The target was single-stranded DNA-binding protein from Pricia, possibly a single domain of it.

Target sequence: MNAIKNRVQLIGNLGQDPEIVTLESGSKLARFSLATSDYYKNVKGEKVEDTQWHNIVAWGKTAEIVESYLTKGKQVAVEGKLIHRSYENTEGEKKYTTEIRCNELLMLGK

Starting nanobody, numbered sequentially along the chain: EVQLVESGGGVVQPGGSLRLSCVASRITVSDVAMAWYRQTPGNQRDWLATIFRDGVTYYADSVKGRFTVSRDNAKNTVYLQMNSLRPEDTALYYCRDGKYGYWGQGTLVTVSS

Backbone model:
């Protein structure tokens, strides 16, 4: 496996409690949003916060960790790969989403 | 308490279509993940499809391309559109909320010639 071909690392905070789905044979799918914040100064010298939201998806044992330990506001480090996928709504419209499939998760103590 | 009521089941021939509904009370379907499952006698409930609060959907491989989950937030209702039905789709179909885990009573779908 060549992890460097598609690798994302983020540190941020959960925006809401994770969503958990139980699949066949009891395995889990977990999904949560992760906020990352940057700061810069605008032309008036005022600090401005720039927040980006990332969709994180976890499967199996990683999803069980998410279910057991992650709640709104928790700070985590995520390592995974970037996934671009499509799906169709009921009206036949093609929709696109970008997700990070979480490979490793580290809870941060603050 | 949260209440989920499924409807729309019935008898259809192979190749036919049905649309199931799940009307929710005391929970807002757009605030939580909502999922569909089915069960045959003597077996565990099998996950079929989920719609997450942001509208993104996931499907079990056995139904991908044939089943579509959707919702109508104004009616607080989740749907399962089932196309190209097969005899093995015969089952009791349930919806479930992803936050509290409440189940509906189920609606029976029978696919037979």
């Amino acid at each position: 496996m060549n992890a460097i071909k598609n690798r994302v690392q983020l540190i941020g905070n959960l925006g809401q409690d994770p969503e958990i789905v139980t699949l066949e044979s009891g395995s889990k799918l977990a999904r949560f949003s992760l906020a990352t914040s940057d700061y810069y100064k605008n032309v008036k010298g005022e600090k401005v916060e720039d927040t980006q939201w990332h969709n994180i998806v976890a499967w199996g044992k990683t999803a069980e960790i998410v279910e057991s330990y992650l709640t709104k506001g928790k700070q985590v480090a995520v390592e995974g790969k970037l996934i671009h996928r499509s799906y169709e709504n009921t009206e036949g419209e093609k929709k696109y989403t970008t997700e990070i499939r979480c490979n490793e998760l580290l809870m941060l103590g603050k | 308490e949260v209440q989920l009521v499924e409807s729309g089941g019935g008898v259809v021939q192979p190749g036919g279509s049905l649309r199931l509904s799940c009307v929710a009370s005391r929970i807002t379907v757009s605030d939580v993940a909502m999922a569909w499952y089915r069960q045959t006698p003597g077996n565990q409930r099998d996950w079929l499809a989920t719609i997450f609060r942001d509208g993104v959907t996931y499907y079990a491989d056995s139904v991908k391309g044939r089943f579509t989950v959707s919702r109508d937030n104004a009616k607080n209702t989740v749907y399962l559109q089932m196309n190209s039905l097969r005899p093995e789709d015969t089952a009791l179909y349930y919806c479930r909320d992803g936050k509290y885990g409440y189940w509906g009573q189920g609606t029976l779908v029978t696919v037979s010639s």

Nothing here was measured experimentally; all structures and effects on binding are computational predictions.

## Candidate 1: Val32, Val56 and Lys99

The binder received tyrosine in place of Val32 (CDR1), alanine in place of Val56 (CDR2) and arginine in place of Lys99 (CDR3), which together were predicted to weaken binding. Val56 had rested against the target's Arg31, Tyr87 and Thr97, whereas the shorter alanine reached only Arg31. Tyr32, like the valine, only grazed target Glu19, and position 99 stayed out of steady contact. Binder Tyr58 gained a hydrogen bond to target Arg31, but the starting design remained the parent.

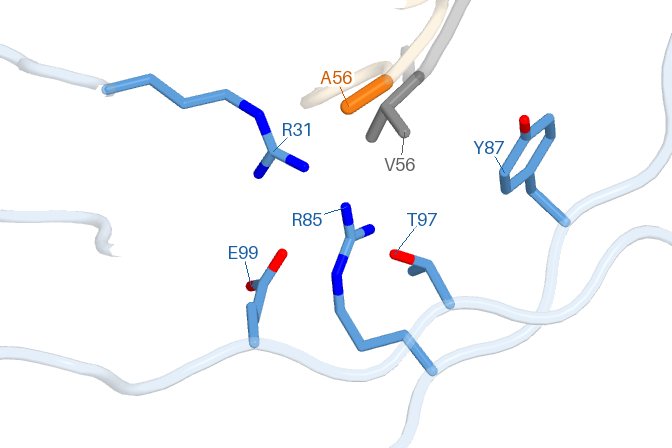
Alanine in place of Val56, with target Arg31, Tyr87 and Thr97; close-ups show old side chains gray, new ones orange and target residues blue. Each close-up shows one of several predicted models, with close polar atoms joined by dashes; a bond that most other predictions lack is treated as absent in the text.

## Candidate 2: Val56

The variant with only alanine in place of Val56 was expected to bind about as well as the parent, and was not kept. The target's Tyr87 and Thr97 were again left uncovered, and binder Ser70 lost touch with target Thr90. The new hydrogen bond from binder Tyr58 to Arg31 recurred and may have compensated. Alanine alone therefore did not account for the first result.

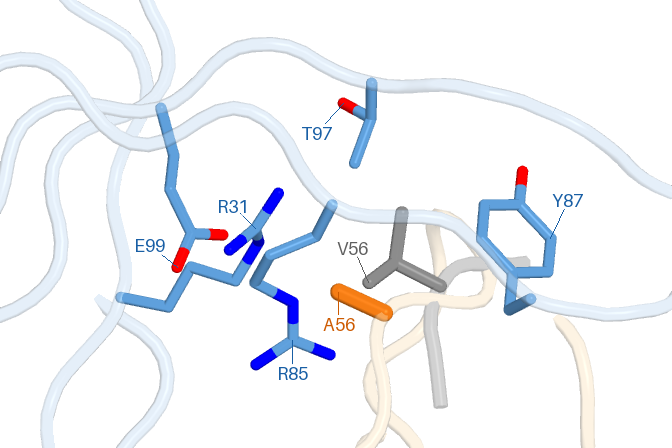
Alanine in place of Val56, with target Arg31, Tyr87 and Thr97.

## Candidate 3: Thr50

With isoleucine in place of Thr50 in CDR2, the predicted hold on the target was far weaker. Threonine had packed against the target's Val21, and the variant gave no reliable model of the complex. A hydrophobic neighbor might seem to suit isoleucine, but there may have been no room for it.

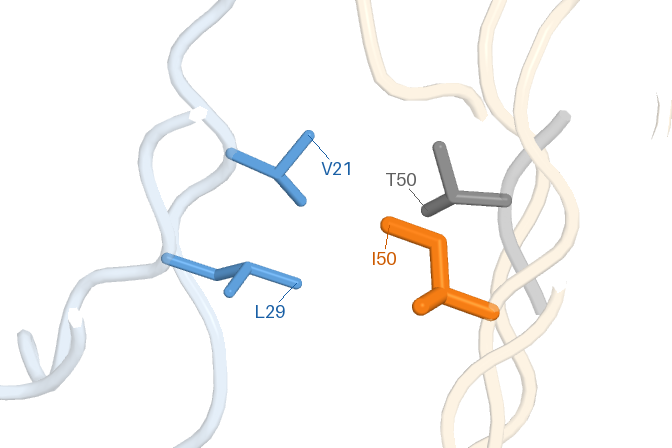
Isoleucine in place of Thr50, with target Val21 and Leu29.

## Candidate 4: Tyr58

On this prediction, lysine in place of Tyr58 in CDR2 made binding far weaker. The tyrosine ring had lain against the target's Leu29, Trp59 and Arg85, with its hydroxyl bonded to Glu99. No dependable pose emerged for lysine. Although it could in principle pair with Glu99, it lacked the ring's broad face and would have brought positive charge near Arg85.

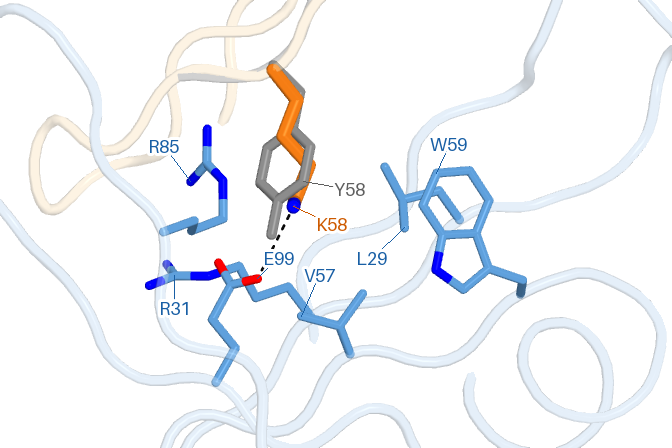
Lysine in place of Tyr58, with target Leu29, Trp59, Arg85 and Glu99.

## Candidate 5: Phe52

The variant with leucine in place of Phe52 in CDR2 was expected to bind less tightly than the parent. Phenylalanine had spanned the target's Glu19, Val21, Leu29 and Arg31; leucine missed Val21 and Leu29, the hydrophobic part of that patch. Binder Ala33 also lost its packing and backbone hydrogen bond with Glu19, and binder Arg53 its hydrogen bond to target Gln16. The ring seemed to help seat its neighbors.

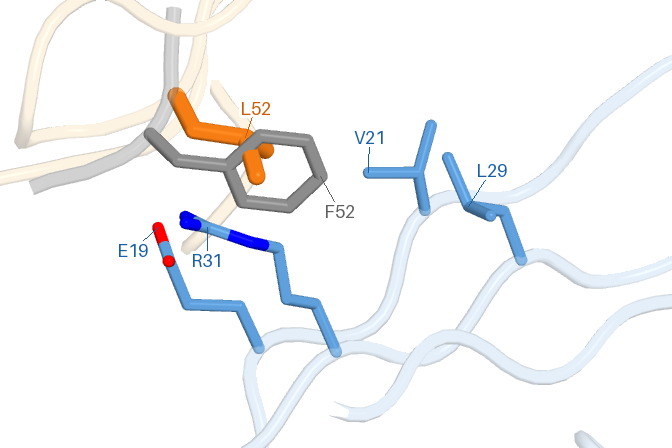
Leucine in place of Phe52, with target Glu19, Val21, Leu29 and Arg31.

## Candidate 6: Asp54, Gly55 and Arg96

With threonine in place of Asp54 and aspartate in place of Gly55 in CDR2, plus leucine in place of Arg96 in CDR3, the modelled hold was about equally tight. The pose, however, was different. The salt bridge from Asp54 to target Arg31 vanished, and neither new CDR2 residue made steady contact. Arg96 had skimmed target Thr22, while leucine settled against target Leu106. This said little about the original site, and the parent stayed.

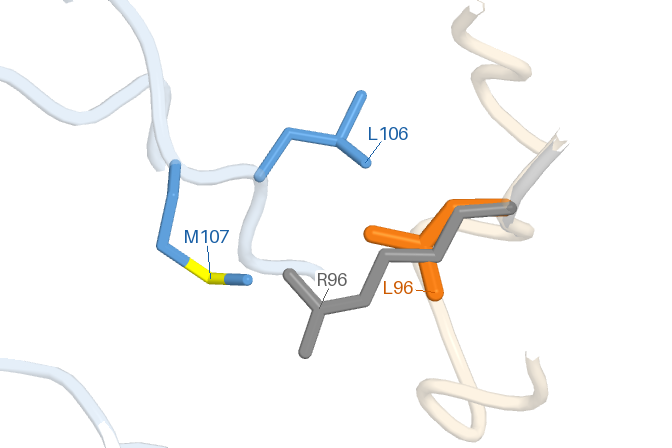
Leucine in place of Arg96, with target Leu106 and Met107 and the old binder laid onto the new pose.

## Candidate 7: Asp54, Gly55 and Tyr58

Glutamate in place of Asp54, lysine in place of Gly55 and glutamine in place of Tyr58 were predicted to make binding far weaker, with no credible placement on the target. Glutamate preserved the charge facing target Arg31 but lengthened its reach. Lysine added bulk where glycine had brushed target Tyr87, and glutamine removed the ring beside target Trp59. Their effects could not be separated.

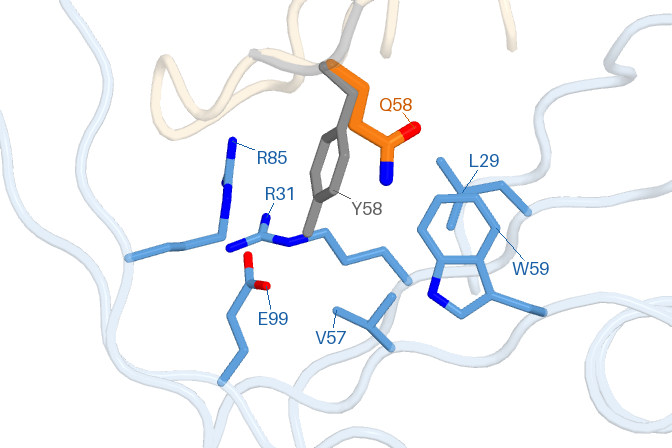
Glutamine in place of Tyr58, laid onto the earlier pose, with target Leu29, Trp59, Arg85 and Glu99.

## Candidate 8: Thr50

The variant with methionine in place of Thr50 was expected to bind far less tightly than the parent, and its position on the target was uncertain. Flexible methionine did no better than branched isoleucine. Both were larger than threonine and lacked its hydroxyl, so the spot against target Val21 probably called for a small side chain, perhaps a polar one.

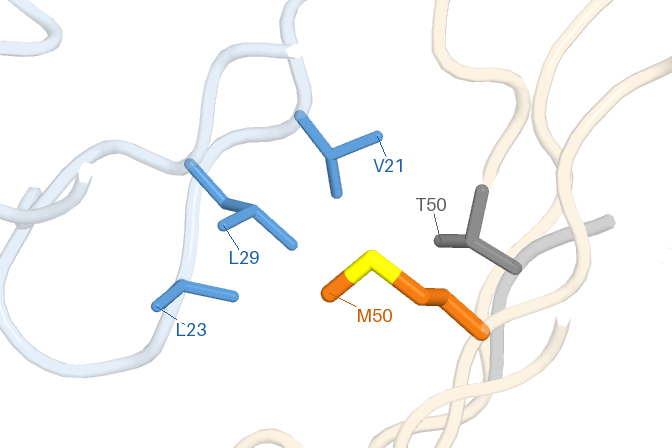
Methionine in place of Thr50, with target Val21, Leu23 and Leu29.

## Candidate 9: Gly98

With tyrosine in place of Gly98 in CDR3, the computed hold on the target was far weaker. Glycine had only just reached the target's Ile20, and the variant could not be placed with confidence. The large ring may have crowded that strand or distorted the binder's loop.

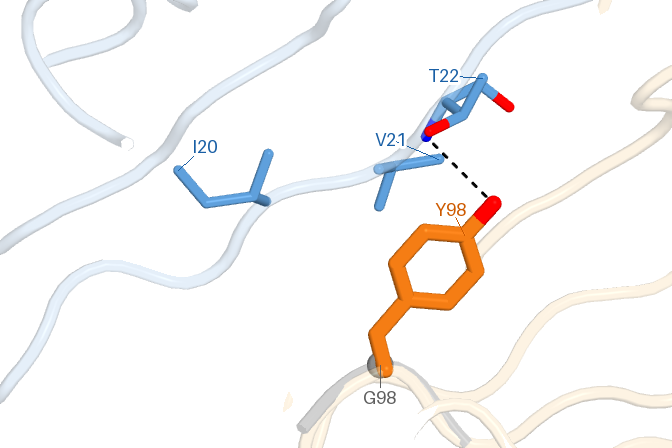
Tyrosine in place of Gly98, with target Ile20, Val21 and Thr22.

## Candidate 10: Asp54, Tyr58 and Gly98

On this prediction, tryptophan in place of Asp54, aspartate in place of Tyr58 and tyrosine in place of Gly98 made binding far weaker. No trustworthy complex emerged. Tyr98 had already done as much alone; this candidate also removed the charge partner of target Arg31 and exchanged a ring for an acid near target Glu99.

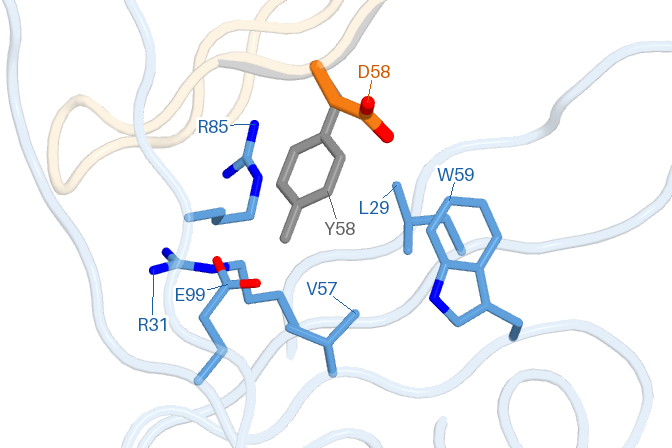
Aspartate in place of Tyr58, laid onto the earlier pose, with target Leu29, Trp59, Arg85 and Glu99.

## Candidate 11: Val56, Thr57 and Tyr58

The variant with methionine in place of Val56, aspartate in place of Thr57 and arginine in place of Tyr58 was expected to bind far less tightly, and its pose was unresolved. Thr57 had bonded to target Arg85 through its backbone, which aspartate could in principle have preserved. Losing Tyr58 was a likelier cause given the lysine result, though it was not isolated here.

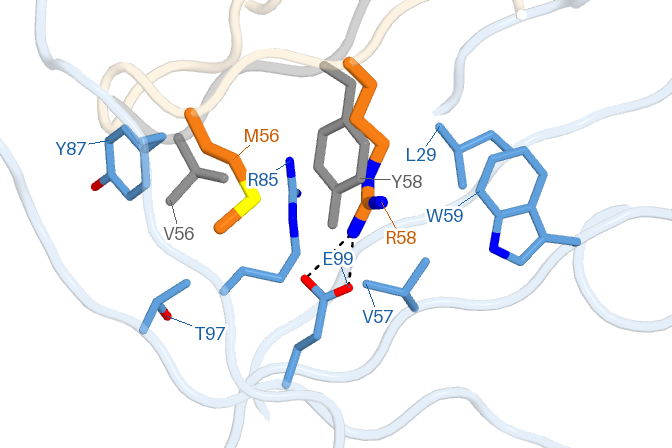
Arginine in place of Tyr58 and methionine in place of Val56, with target Trp59, Arg85, Tyr87 and Glu99.

## Candidate 12: Gly98

With asparagine in place of Gly98, the target was predicted to be held more tightly, and this candidate became the parent. Where glycine had grazed target Ile20, asparagine packed against Val21. Its modest size apparently filled a gap that could not accommodate tyrosine. In the framework, binder Thr68 picked up target Asn89 while binder Ser70 let go of target Thr90.

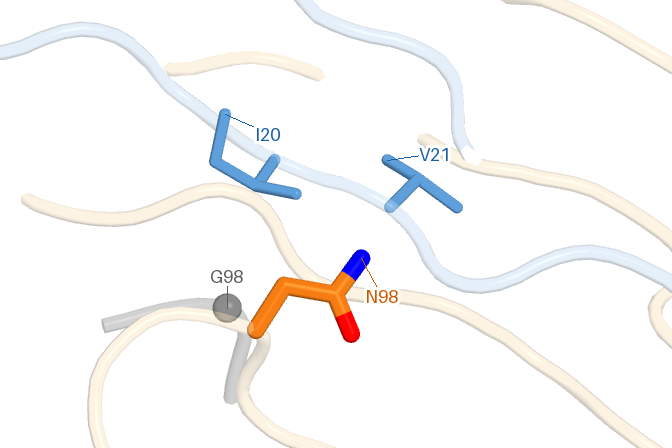
Asparagine in place of Gly98, with target Ile20 and Val21.

## Candidate 13: Arg53

On this prediction, serine in place of Arg53 in CDR2 made binding little different, and it was not adopted. Arginine had formed a salt bridge with the target's Glu19 and hydrogen bonds to Gln16 and the Asp17 backbone. Serine gave these up, but kept the bond from its own backbone to Glu19 and added one from its side chain, which may have sufficed. Binder Tyr58 gained packing on target Arg31, and the Thr68 contact disappeared.

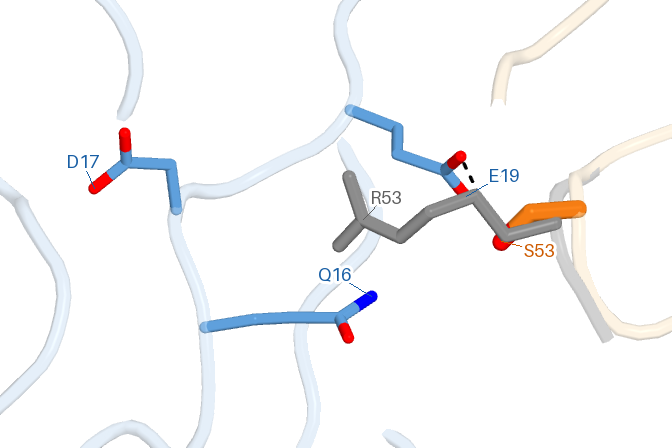
Serine in place of Arg53, with target Gln16, Asp17 and Glu19.

## Candidate 14: Val32, Lys99 and Gly101

The variant with tyrosine in place of Val32, arginine in place of Lys99 and aspartate in place of Gly101 was expected to bind far more tightly, and it became the parent. Unlike the valine, Tyr32 packed against target Glu19 and hydrogen-bonded to the Ile20 backbone. Positions 99 and 101 had no steady target contact before or after, and binder Trp47 lost its contact with target Val21.

Tyr32 and Arg99 had also appeared in the first candidate, where the tyrosine hardly engaged. Asn98 or Asp101 may have helped position it here, or retaining Val56 may have mattered. No single replacement could be credited.

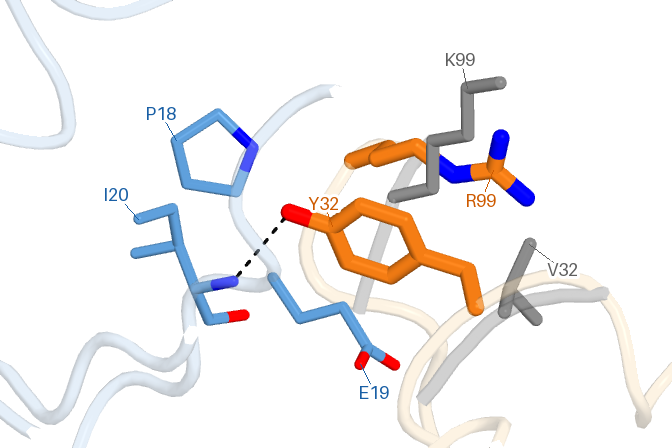
Tyrosine in place of Val32 and arginine in place of Lys99, with target Pro18, Glu19 and Ile20.

## Candidate 15: Arg53, Asp54 and Gly55

With proline in place of Arg53, glutamate in place of Asp54 and arginine in place of Gly55, the predicted hold was far weaker and no pose was convincing. Proline lacks the backbone NH with which both arginine and serine could bond to target Glu19. That was a plausible cause, although losing glycine's flexibility or lengthening the acid facing target Arg31 could also have contributed.

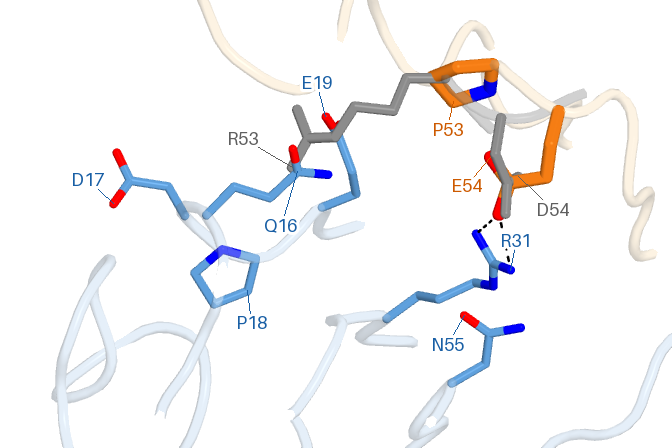
Proline in place of Arg53 and glutamate in place of Asp54, with target Gln16, Asp17, Glu19 and Arg31.

## Candidate 16: Phe52

Tyrosine in place of Phe52 was predicted to make binding weaker. It gained a hydrogen bond to the target's Leu29 backbone, and binder Tyr58 gained one to Arg31. Yet, like leucine, it lost target Val21, and binder Ala33 stopped packing on Glu19. The hydroxyl may have shifted the ring, costing more in fit than the new bonds returned.

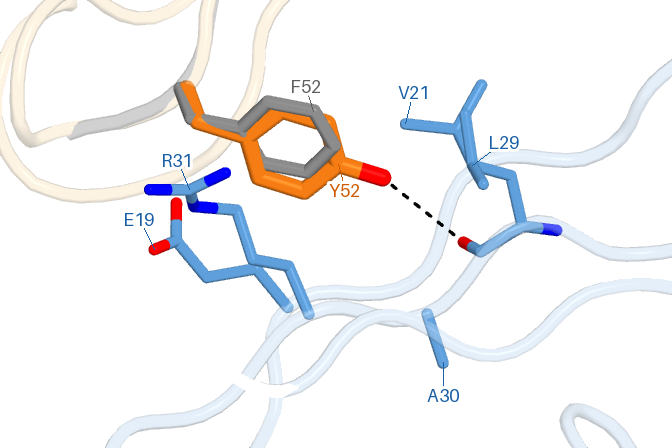
Tyrosine in place of Phe52, with target Glu19, Val21, Leu29 and Arg31.

## Candidate 17: Ala33, Thr57 and Asn98

The variant with serine in place of Ala33, aspartate in place of Thr57 and phenylalanine in place of Asn98 was expected to bind far less tightly, and yielded no reliable complex. Ala33 had sat against target Glu19, Thr57 had bonded to Arg85, and Asn98 had packed on Val21. A ring at position 98 echoed the earlier tyrosine, but the other replacements could have shared responsibility.

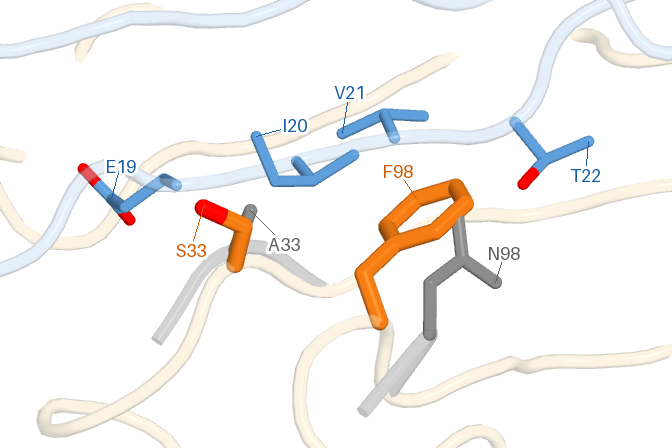
Phenylalanine in place of Asn98 and serine in place of Ala33, laid onto the earlier pose, with target Glu19, Ile20 and Val21.

## What the target wanted

The best design was candidate 14, which carried Tyr32, Asn98, Arg99 and Asp101. It was predicted to bind far more tightly than the start, through a confidently modelled interface.

Final sequence: EVQLVESGGGVVQPGGSLRLSCVASRITVSDYAMAWYRQTPGNQRDWLATIFRDGVTYYADSVKGRFTVSRDNAKNTVYLQMNSLRPEDTALYYCRDNRYDYWGQGTLVTVSS

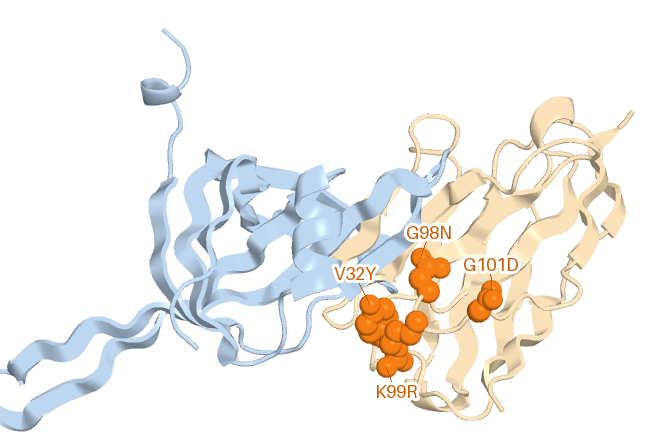
The final complex, with the target pale blue, the binder pale orange and side chains that differ from the start as orange spheres.

The predictions favored leaving the binder's CDR2 core intact: phenylalanine at 52 across target Val21 and Leu29, tyrosine at 58 against Trp59, Arg85 and Glu99, and a small threonine at 50 against Val21. Asp54 supplied a salt bridge to target Arg31, though its value was never tested alone. Target Glu19 took backbone hydrogen bonds from binder positions 33 and 53, and serine served about as well as arginine at 53. Position 56 tolerated alanine.

The predicted gains came from CDR1 and CDR3, beside the target strand from Glu19 to Val21: a compact asparagine at 98, then tyrosine at 32 together with Arg99 and Asp101. The predictions argued against larger hydrophobic residues at 50, leucine or tyrosine at 52, loss of the ring at 58, aromatic bulk at 98 and, less certainly, proline at 53.